Client: I have a 65-residue minibinder against a CULT domain-containing protein from unclassified Gammaproteobacteria. How does it sit on the target?

Target: MDTVIPCYWFDTTGNPDAVAKVREHEADIDRGKKIRCRSCEHIVTDDGQRIAVDNSHSHHKTNPNGVEYHFQCFGQAPGCDAYGVATAEHTWFTGYRWQIAVCNSCGEHLGWYFRGEASFYGLITARLIQDAERPG

Starting design: MNEELKKLIRELMEEVKDSKELRRELRALLIMLDQFIVSPETQREVLEQIEEIKRRYREKKKKKQ

Computed backbone of the complex, before any changes:
């Protein structure tokens, strides 16, 4: 059975003041900021779901075919669905199998669902809209 | 190897074009195959999923007739 796990433990490794700063930003920004699929503007997650994996919420990774992705990590992404075979081959996160994750409204490839002890989504930043409160 | 799997998947996507769900499952396999060259074990899992999708589609067509 799946347990919903907020992954804040990645952020607490060594500084209580860092935890307080994260809480302050999440309390104000997360409630006002939705994250949407760039192709169809469907809400896929929000700032309250941001987590750090391997001590970073943003990652630059290159797949075995040389394609570079810039993605960010989220604990949950209710607007995404994961499809296909879950594989550990060439996973960027040891101990995790990955599946392709898509927008559940339009089907756009948004990233990967990483299945493991603390499952999470890696969402490709170029395929998101992250500024519901920003001008523009 | 990956190209043979992709060809099978694209052919099946045309066959099941009236099923949005099955096309999404097949597209996810194509996207996965663009990430890396799959091992023989993963190739077998992909082929098994392709066969299961074919069965599910034929079951749907029988119900509609």
């Amino acid at each position: 059975m799946d347990t919903v796990i907020p992954c804040y433990w990645f952020d607490t490794t060594g500084n209580p003041d860092a935890v307080a700063k994260v809480r302050e930003h999440e309390a104000d920004i997360d409630r006002g900021k939705k994250i949407r699929c760039r192709s169809c503007e469907h809400i896929v997650t929000d700032d309250g779901q941001r987590i750090a994996v391997d001590n970073s919420h943003s990652h630059h990774k290159t797949n075995p075919n040389g394609v570079e992705y810039h993605f960010q990590c989220f604990g949950q992404a209710p607007g995404c669905d994961a499809y296909g075979v879950a594989t550990a081959e060439h996973t960027w996160f040891t101990g995790y199998r990955w599946q392709i994750a898509v927008c559940n409204s339009c089907g756009e490839h948004l990233g990967w669902y990483f299945r493991g002890e603390a499952s999470f989504y890696g969402l490709i930043t170029a395929r998101l809209i992250q500024d519901a409160e920003r001008p523009g | 190897m990956n190209e043979e799997l992709k060809k099978l998947i694209r052919e099946l996507m045309e066959e099941v074009k009236d099923s949005k769900e099955l096309r999404r499952e097949l597209r996810a396999l194509l996207i996965m195959l663009d990430q890396f060259i799959v091992s023989p074990e993963t190739q077998r899992e992909v082929l098994e999923q392709i066969e299961e999708i074919k069965r599910r589609y034929r079951e749907k067509k029988k119900k509609k007739q």

Consultant: Mostly through its second helix. The binder's Arg24, Glu25 and Ala28 gather around the target's Tyr83, while its Ile31, Met32 and Gln35 cover a surface that includes the target's Val85, Trp98 and Ile100. In the following loop, the binder's Phe36 lies among the target's Pro64, Thr87, Glu89, His90 and Trp98. The third helix reaches the target's Gly84, Val85 and Glu89. The structures and effects we discuss all come from prediction, with no binding measurements behind them. Each variant is compared with the template, the best design up to that point.

Client: What happens if we mutate the binder's phenylalanine 36 to tyrosine?

Consultant: That is predicted to destabilize the complex. The new hydroxyl group comes with a hydrogen bond to the backbone of the target's Glu89, but the ring leaves the target's Thr87. The binder's Gln35 and Gln49 also lose packing, so the bond may not repay the adjustment in this setting.

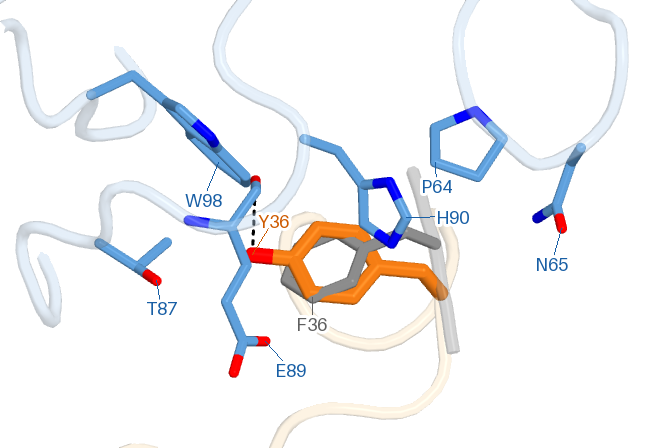
Phenylalanine 36 to tyrosine near the target's Pro64, Glu89, His90 and Trp98, with the old side chain gray, the new one orange and target residues blue. Here and below, any dashes link polar atoms that lie close in one sampled model; the text follows the consensus of the predictions, so the two can differ.

Client: And methionine 32 to valine?

Consultant: It is expected to hurt. Methionine stretches across the target's Val85, Thr87 and Trp98. Valine keeps Trp98 and picks up Ile100, but seems too short to reach the other two.

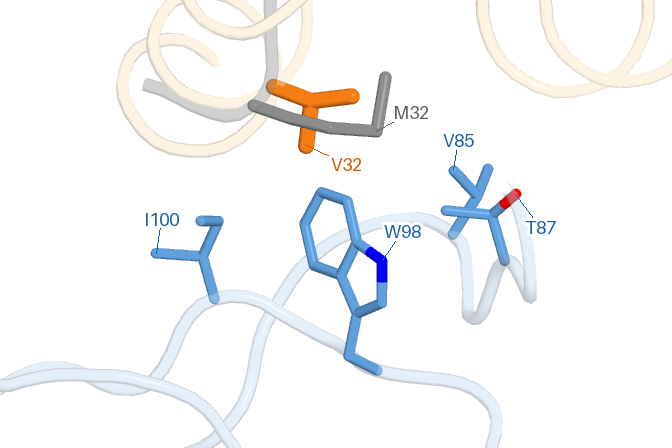
Methionine 32 to valine, with the target's Val85, Thr87, Trp98 and Ile100.

Client: What about leucine 29 to lysine?

Consultant: The prediction is a strongly destabilized complex. The leucine only grazes the target's Gly84 and Val85, yet with lysine the binder's Glu45 and Gln49 both lose their contacts there. Leucine may help seat the third helix, a job a charged side chain would do poorly.

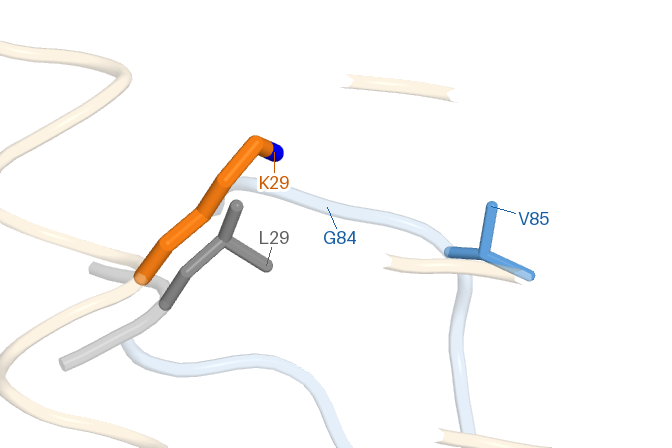
Leucine 29 to lysine, beside the target's Gly84 and Val85.

Client: Suppose we combine alanine 28 to phenylalanine with glutamine 49 to tryptophan.

Consultant: Together they are expected to hurt badly. The binder shifts, and its new rings reach the target's Trp9 and Phe10. Its Arg24 loses backbone hydrogen bonds to the target's Asn104 and Ser105, and its Glu25 leaves the target's Tyr83. Bulk replacing a small, closely packed alanine could force that shift, but either mutation may be responsible.

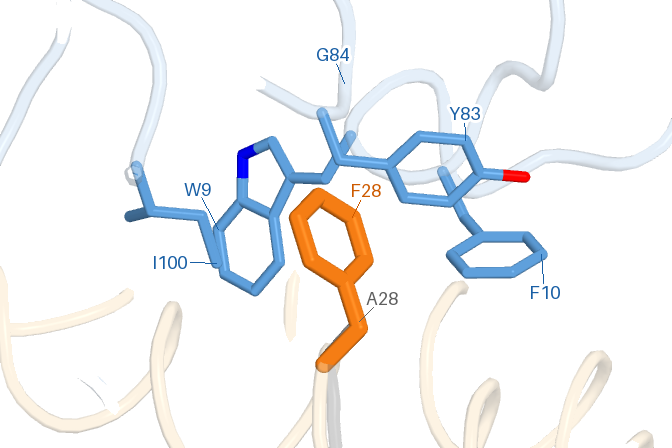
Alanine 28 to phenylalanine near the target's Trp9, Tyr83 and Ile100, with the old binder laid onto the new pose.

Client: How does isoleucine 37 to threonine fare?

Consultant: It is predicted to stabilize the complex, so this variant becomes the template. Neither side chain at this loop position touches the target consistently, and the contacts offer no explanation. A smaller, polar residue may simply suit the loop.

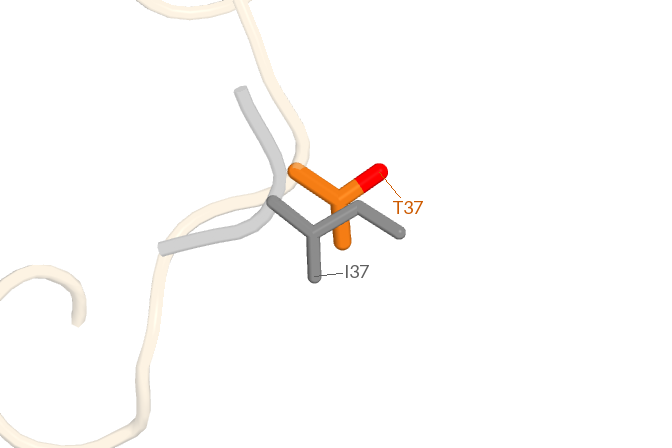
Isoleucine 37 to threonine, with no target residue near enough to be drawn.

Client: What of arginine 24 to histidine together with methionine 32 to glutamine?

Consultant: The pair is expected to help, and both are carried forward. His24 lies along the target's loop from Asn104 to Gly107, trading arginine's backbone hydrogen bonds for one to Gly107. Gln32 still packs against the target's Val85 and Trp98, and its amide adds a bond to the Val85 backbone, which methionine's side chain cannot make. The binder's Gln49 also gains a bond to the backbone of the target's Gly84. The credit cannot be divided between the mutations.

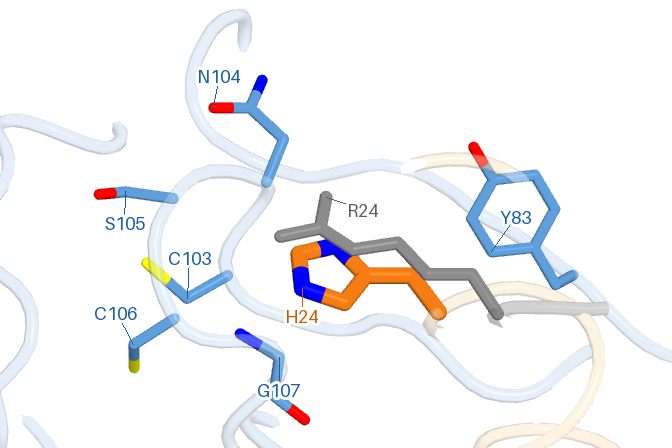
Arginine 24 to histidine, with the target's Tyr83 and the stretch from Cys103 to Gly107.

Client: And arginine 27 to tyrosine with glutamate 45 to aspartate?

Consultant: They are predicted to leave stability about where it is, so the template stays. Tyrosine gives up arginine's hydrogen bond to the backbone of the target's Gly107 and hardly reaches that residue. Aspartate keeps glutamate's contact with the target's Val85. The lost bond appears dispensable, unless the mutations offset each other.

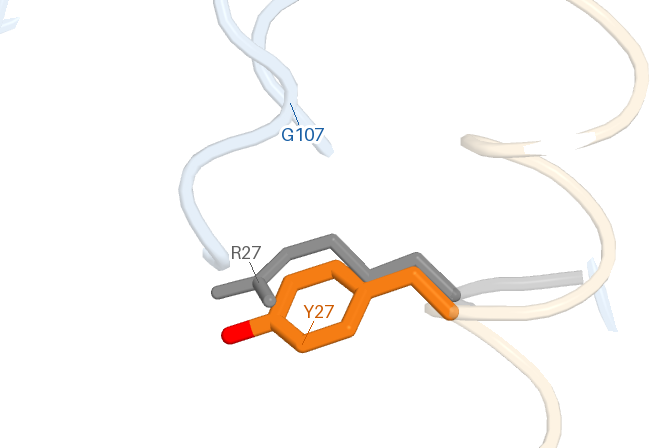
Arginine 27 to tyrosine, next to the target's Gly107.

Client: What does phenylalanine 36 to tyrosine do on the current template?

Consultant: Here it is predicted to stabilize the complex, and it joins the template. The phenylalanine already lacks its contact with the target's Thr87, so tyrosine keeps all the ring's partners, and its hydrogen bond now goes to the side chain of the target's Glu89 instead of the backbone. A carboxylate is a good partner for a hydroxyl. The intervening mutations may have positioned the loop to use it.

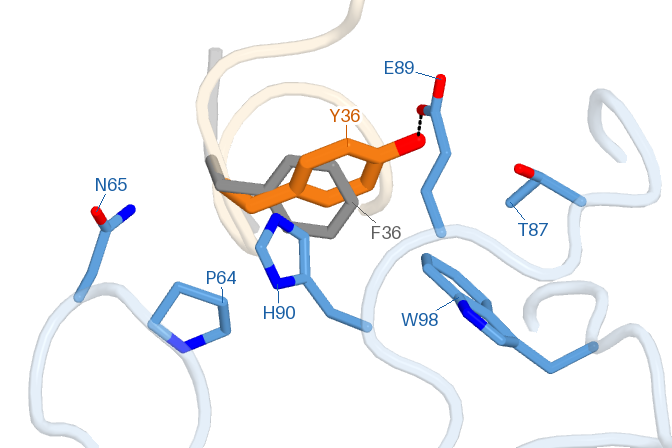
Phenylalanine 36 to tyrosine, among the target's Pro64, Glu89, His90 and Trp98.

Client: How about arginine 27 to lysine?

Consultant: No real change is expected, and arginine stays. Both long, positive side chains rest against the target's Gly107. Lysine also makes a hydrogen bond to its backbone, again suggesting that this bond counts for little.

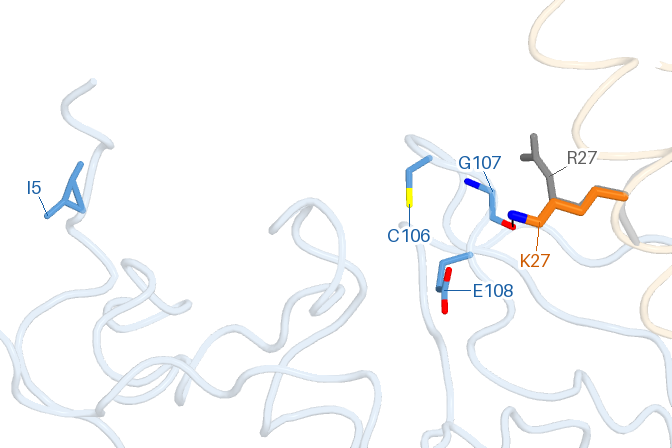
Arginine 27 to lysine, near the target's Cys106, Gly107 and Glu108.

Client: And threonine 42 to valine?

Consultant: That comes out neutral in the prediction, so it is not kept. Valine has threonine's shape without the hydroxyl. It loses the hydrogen bond to the target's Glu89 but packs against both Glu89 and Val85, which may compensate.

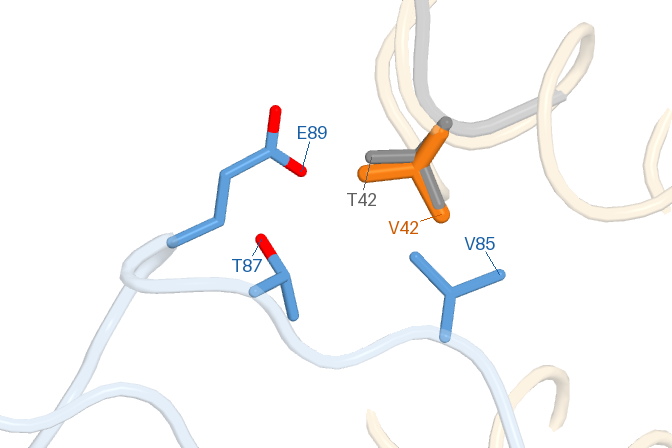
Threonine 42 to valine, with the target's Val85, Thr87 and Glu89.

Client: What if we pair glutamate 25 to glutamine with lysine 62 to alanine?

Consultant: This variant is expected to hurt. Position 25 still meets the target's Tyr83, and position 62 has no lasting target contact either way. The losses lie elsewhere: the binder's Gln35 leaves the target's Trp98 and Ile100, and its Tyr36 loses the bond to the target's Glu89. Which mutation causes this is unclear.

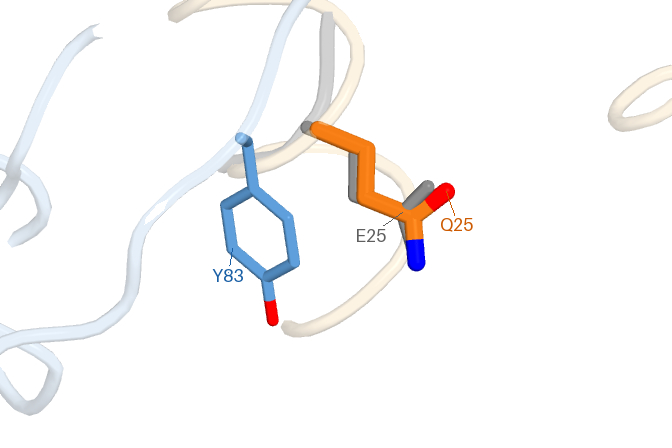
Glutamate 25 to glutamine, beside the target's Tyr83.

Client: What is the effect of glutamine 35 to glutamate?

Consultant: Destabilization is predicted. Glutamine hydrogen-bonds to the target's Tyr69 and Trp112 and packs against Trp98 and Ile100. Of these, glutamate keeps only Tyr69, and the binder's Tyr36 comes away from the target's Glu89. New bonds form nearby, but a negative charge probably fits this largely aromatic patch less well than a neutral amide.

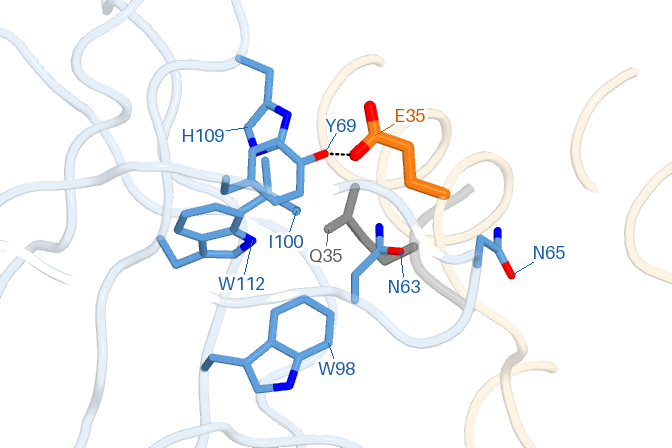
Glutamine 35 to glutamate, with the target's Asn65, Tyr69, Trp98, Ile100 and Trp112.

Client: And glutamate 25 to aspartate?

Consultant: It is expected to hurt. The charge is unchanged and the contact with the target's Tyr83 survives, though the binder's Gln49 stops packing against the target's Gly84. Aspartate is shorter and less favorable in a helix, and either property could contribute.

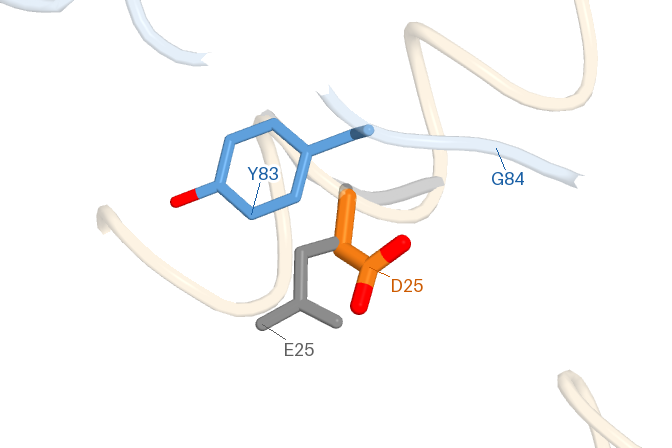
Glutamate 25 to aspartate, near the target's Tyr83 and Gly84.

Client: What about leucine 30 to lysine?

Consultant: It should neither help nor hurt, so the template stands. Neither residue engages the target steadily, which probably explains why a charge is tolerated here.

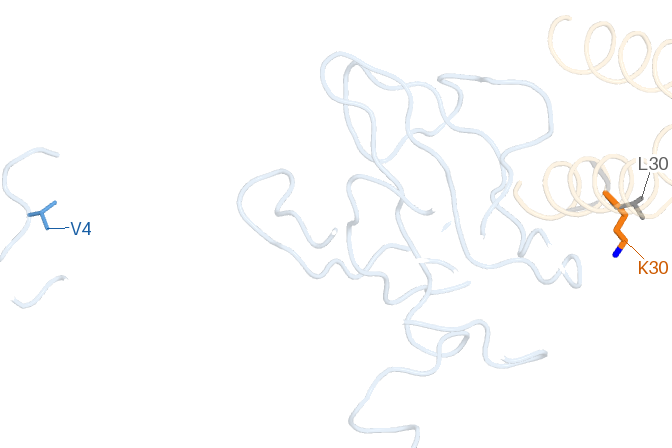
Leucine 30 to lysine, with the target's Val4.

Client: Suppose we change glutamine 32 to tryptophan.

Consultant: That is predicted to destabilize the complex greatly. The indole touches the target's Thr87 and Trp98 but loses both the packing and the backbone bond at Val85. The binder's Thr42, Glu45 and Gln49 all lose contacts with the target's Gly84 or Val85, as though the ring wedges the third helix away.

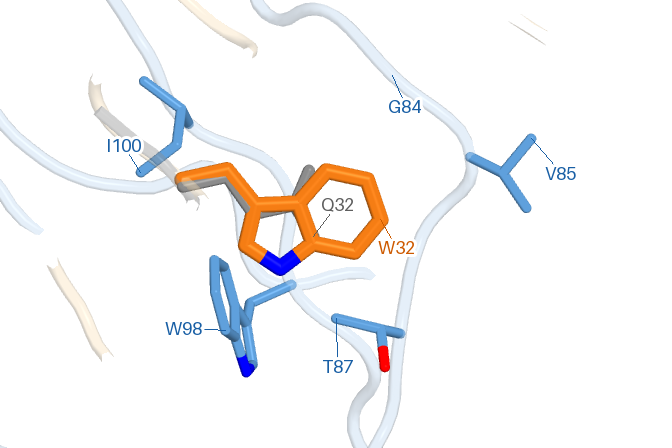
Glutamine 32 to tryptophan, with the target's Val85, Thr87, Trp98 and Ile100.

Client: And glutamine 32 to arginine?

Consultant: A large loss of stability is predicted here too. Arginine keeps the bond to the backbone of the target's Val85 and even forms a salt bridge with Glu89. However, it no longer packs against Val85, nor does the binder's Thr42, and the binder's Gln49 loses its bond to the target's Gly84. Fit seems to matter more here than an added charge pair.

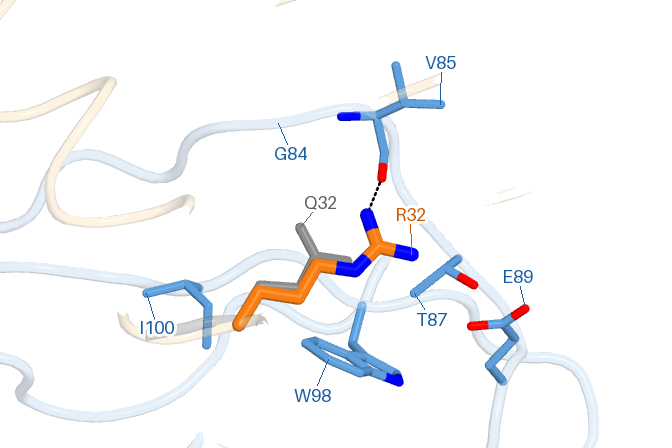
Glutamine 32 to arginine, with the target's Val85, Thr87, Glu89 and Trp98.

Client: How does glutamate 45 to isoleucine fare?

Consultant: It is expected to hurt considerably. Isoleucine still touches the target's Val85, a seemingly natural hydrophobic partner. Farther off, the binder's Gln35 loses the target's Trp98 and Ile100, and its Tyr36 swaps a bond to the target's Glu89 for one to Trp112. The effect looks indirect, and the local contact does not account for its size.

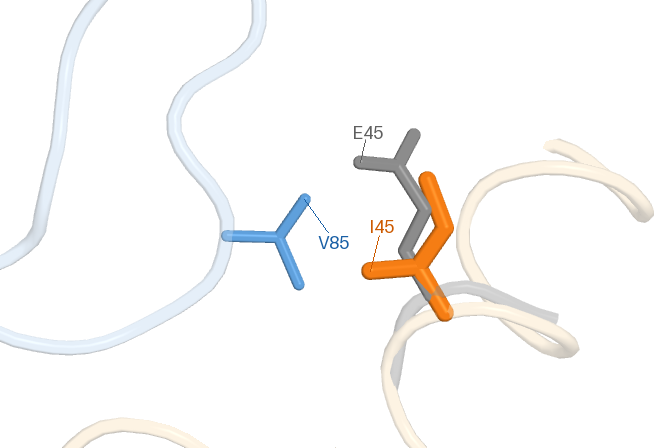
Glutamate 45 to isoleucine, next to the target's Val85.

Client: What about glutamate 25 to glutamine with valine 38 to phenylalanine?

Consultant: The predicted stability is essentially unchanged, and neither is kept. Gln25 stays on the target's Tyr83. Where valine only brushes the target's Glu89, Phe38 packs against Glu89, His90 and Trp98. Meanwhile the binder's Gln35 loses the target's Trp98 and Ile100, so gains and losses may cancel.

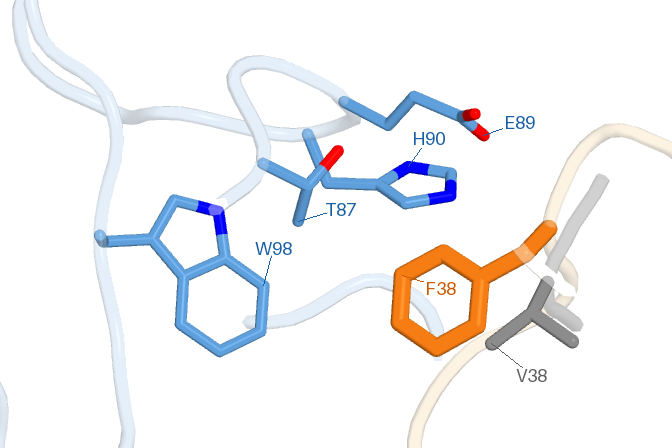
Valine 38 to phenylalanine, with the target's Thr87, Glu89, His90 and Trp98.

Client: Which design comes out best overall?

Consultant: The one carrying arginine 24 to histidine, methionine 32 to glutamine, phenylalanine 36 to tyrosine and isoleucine 37 to threonine. It is predicted to form a much more stable complex than the starting design, and its interface is modelled with confidence.

Final design: MNEELKKLIRELMEEVKDSKELRHELRALLIQLDQYTVSPETQREVLEQIEEIKRRYREKKKKKQ

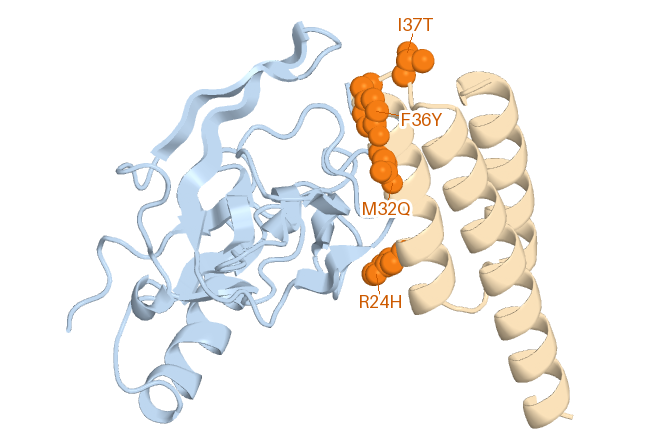
The whole final complex, with the target pale blue, the binder pale orange and side chains that differ from the start as orange spheres.

Client: So what does this target want from a binder?

Consultant: The predictions favor a snug second helix with neutral polar groups at its main contacts. Glutamine at binder position 32 bonds to the backbone of the target's Val85, and glutamine at 35 reaches the target's Tyr69 and Trp112, with both packing against Trp98. Histidine at 24, introduced alongside Gln32, follows the target's Asn104 to Gly107 loop. Tyrosine at 36 pairs with the target's Glu89, but is favored only with the other three mutations present, including the polar threonine at 37.

Around that core, the predictions favor keeping the binder's small Ala28, hydrophobic Leu29, and glutamates at 25 and 45, with Gln49 against the target's Gly84. Binder positions 27, 30 and 42 tolerate the replacements tried. They disfavor valine, tryptophan or arginine at 32, lysine at 29, glutamate at 35, aspartate at 25, isoleucine at 45, and large rings at 28 and 49 together. A new contact is not enough if it costs the packing around the target's Gly84, Val85 and Trp98.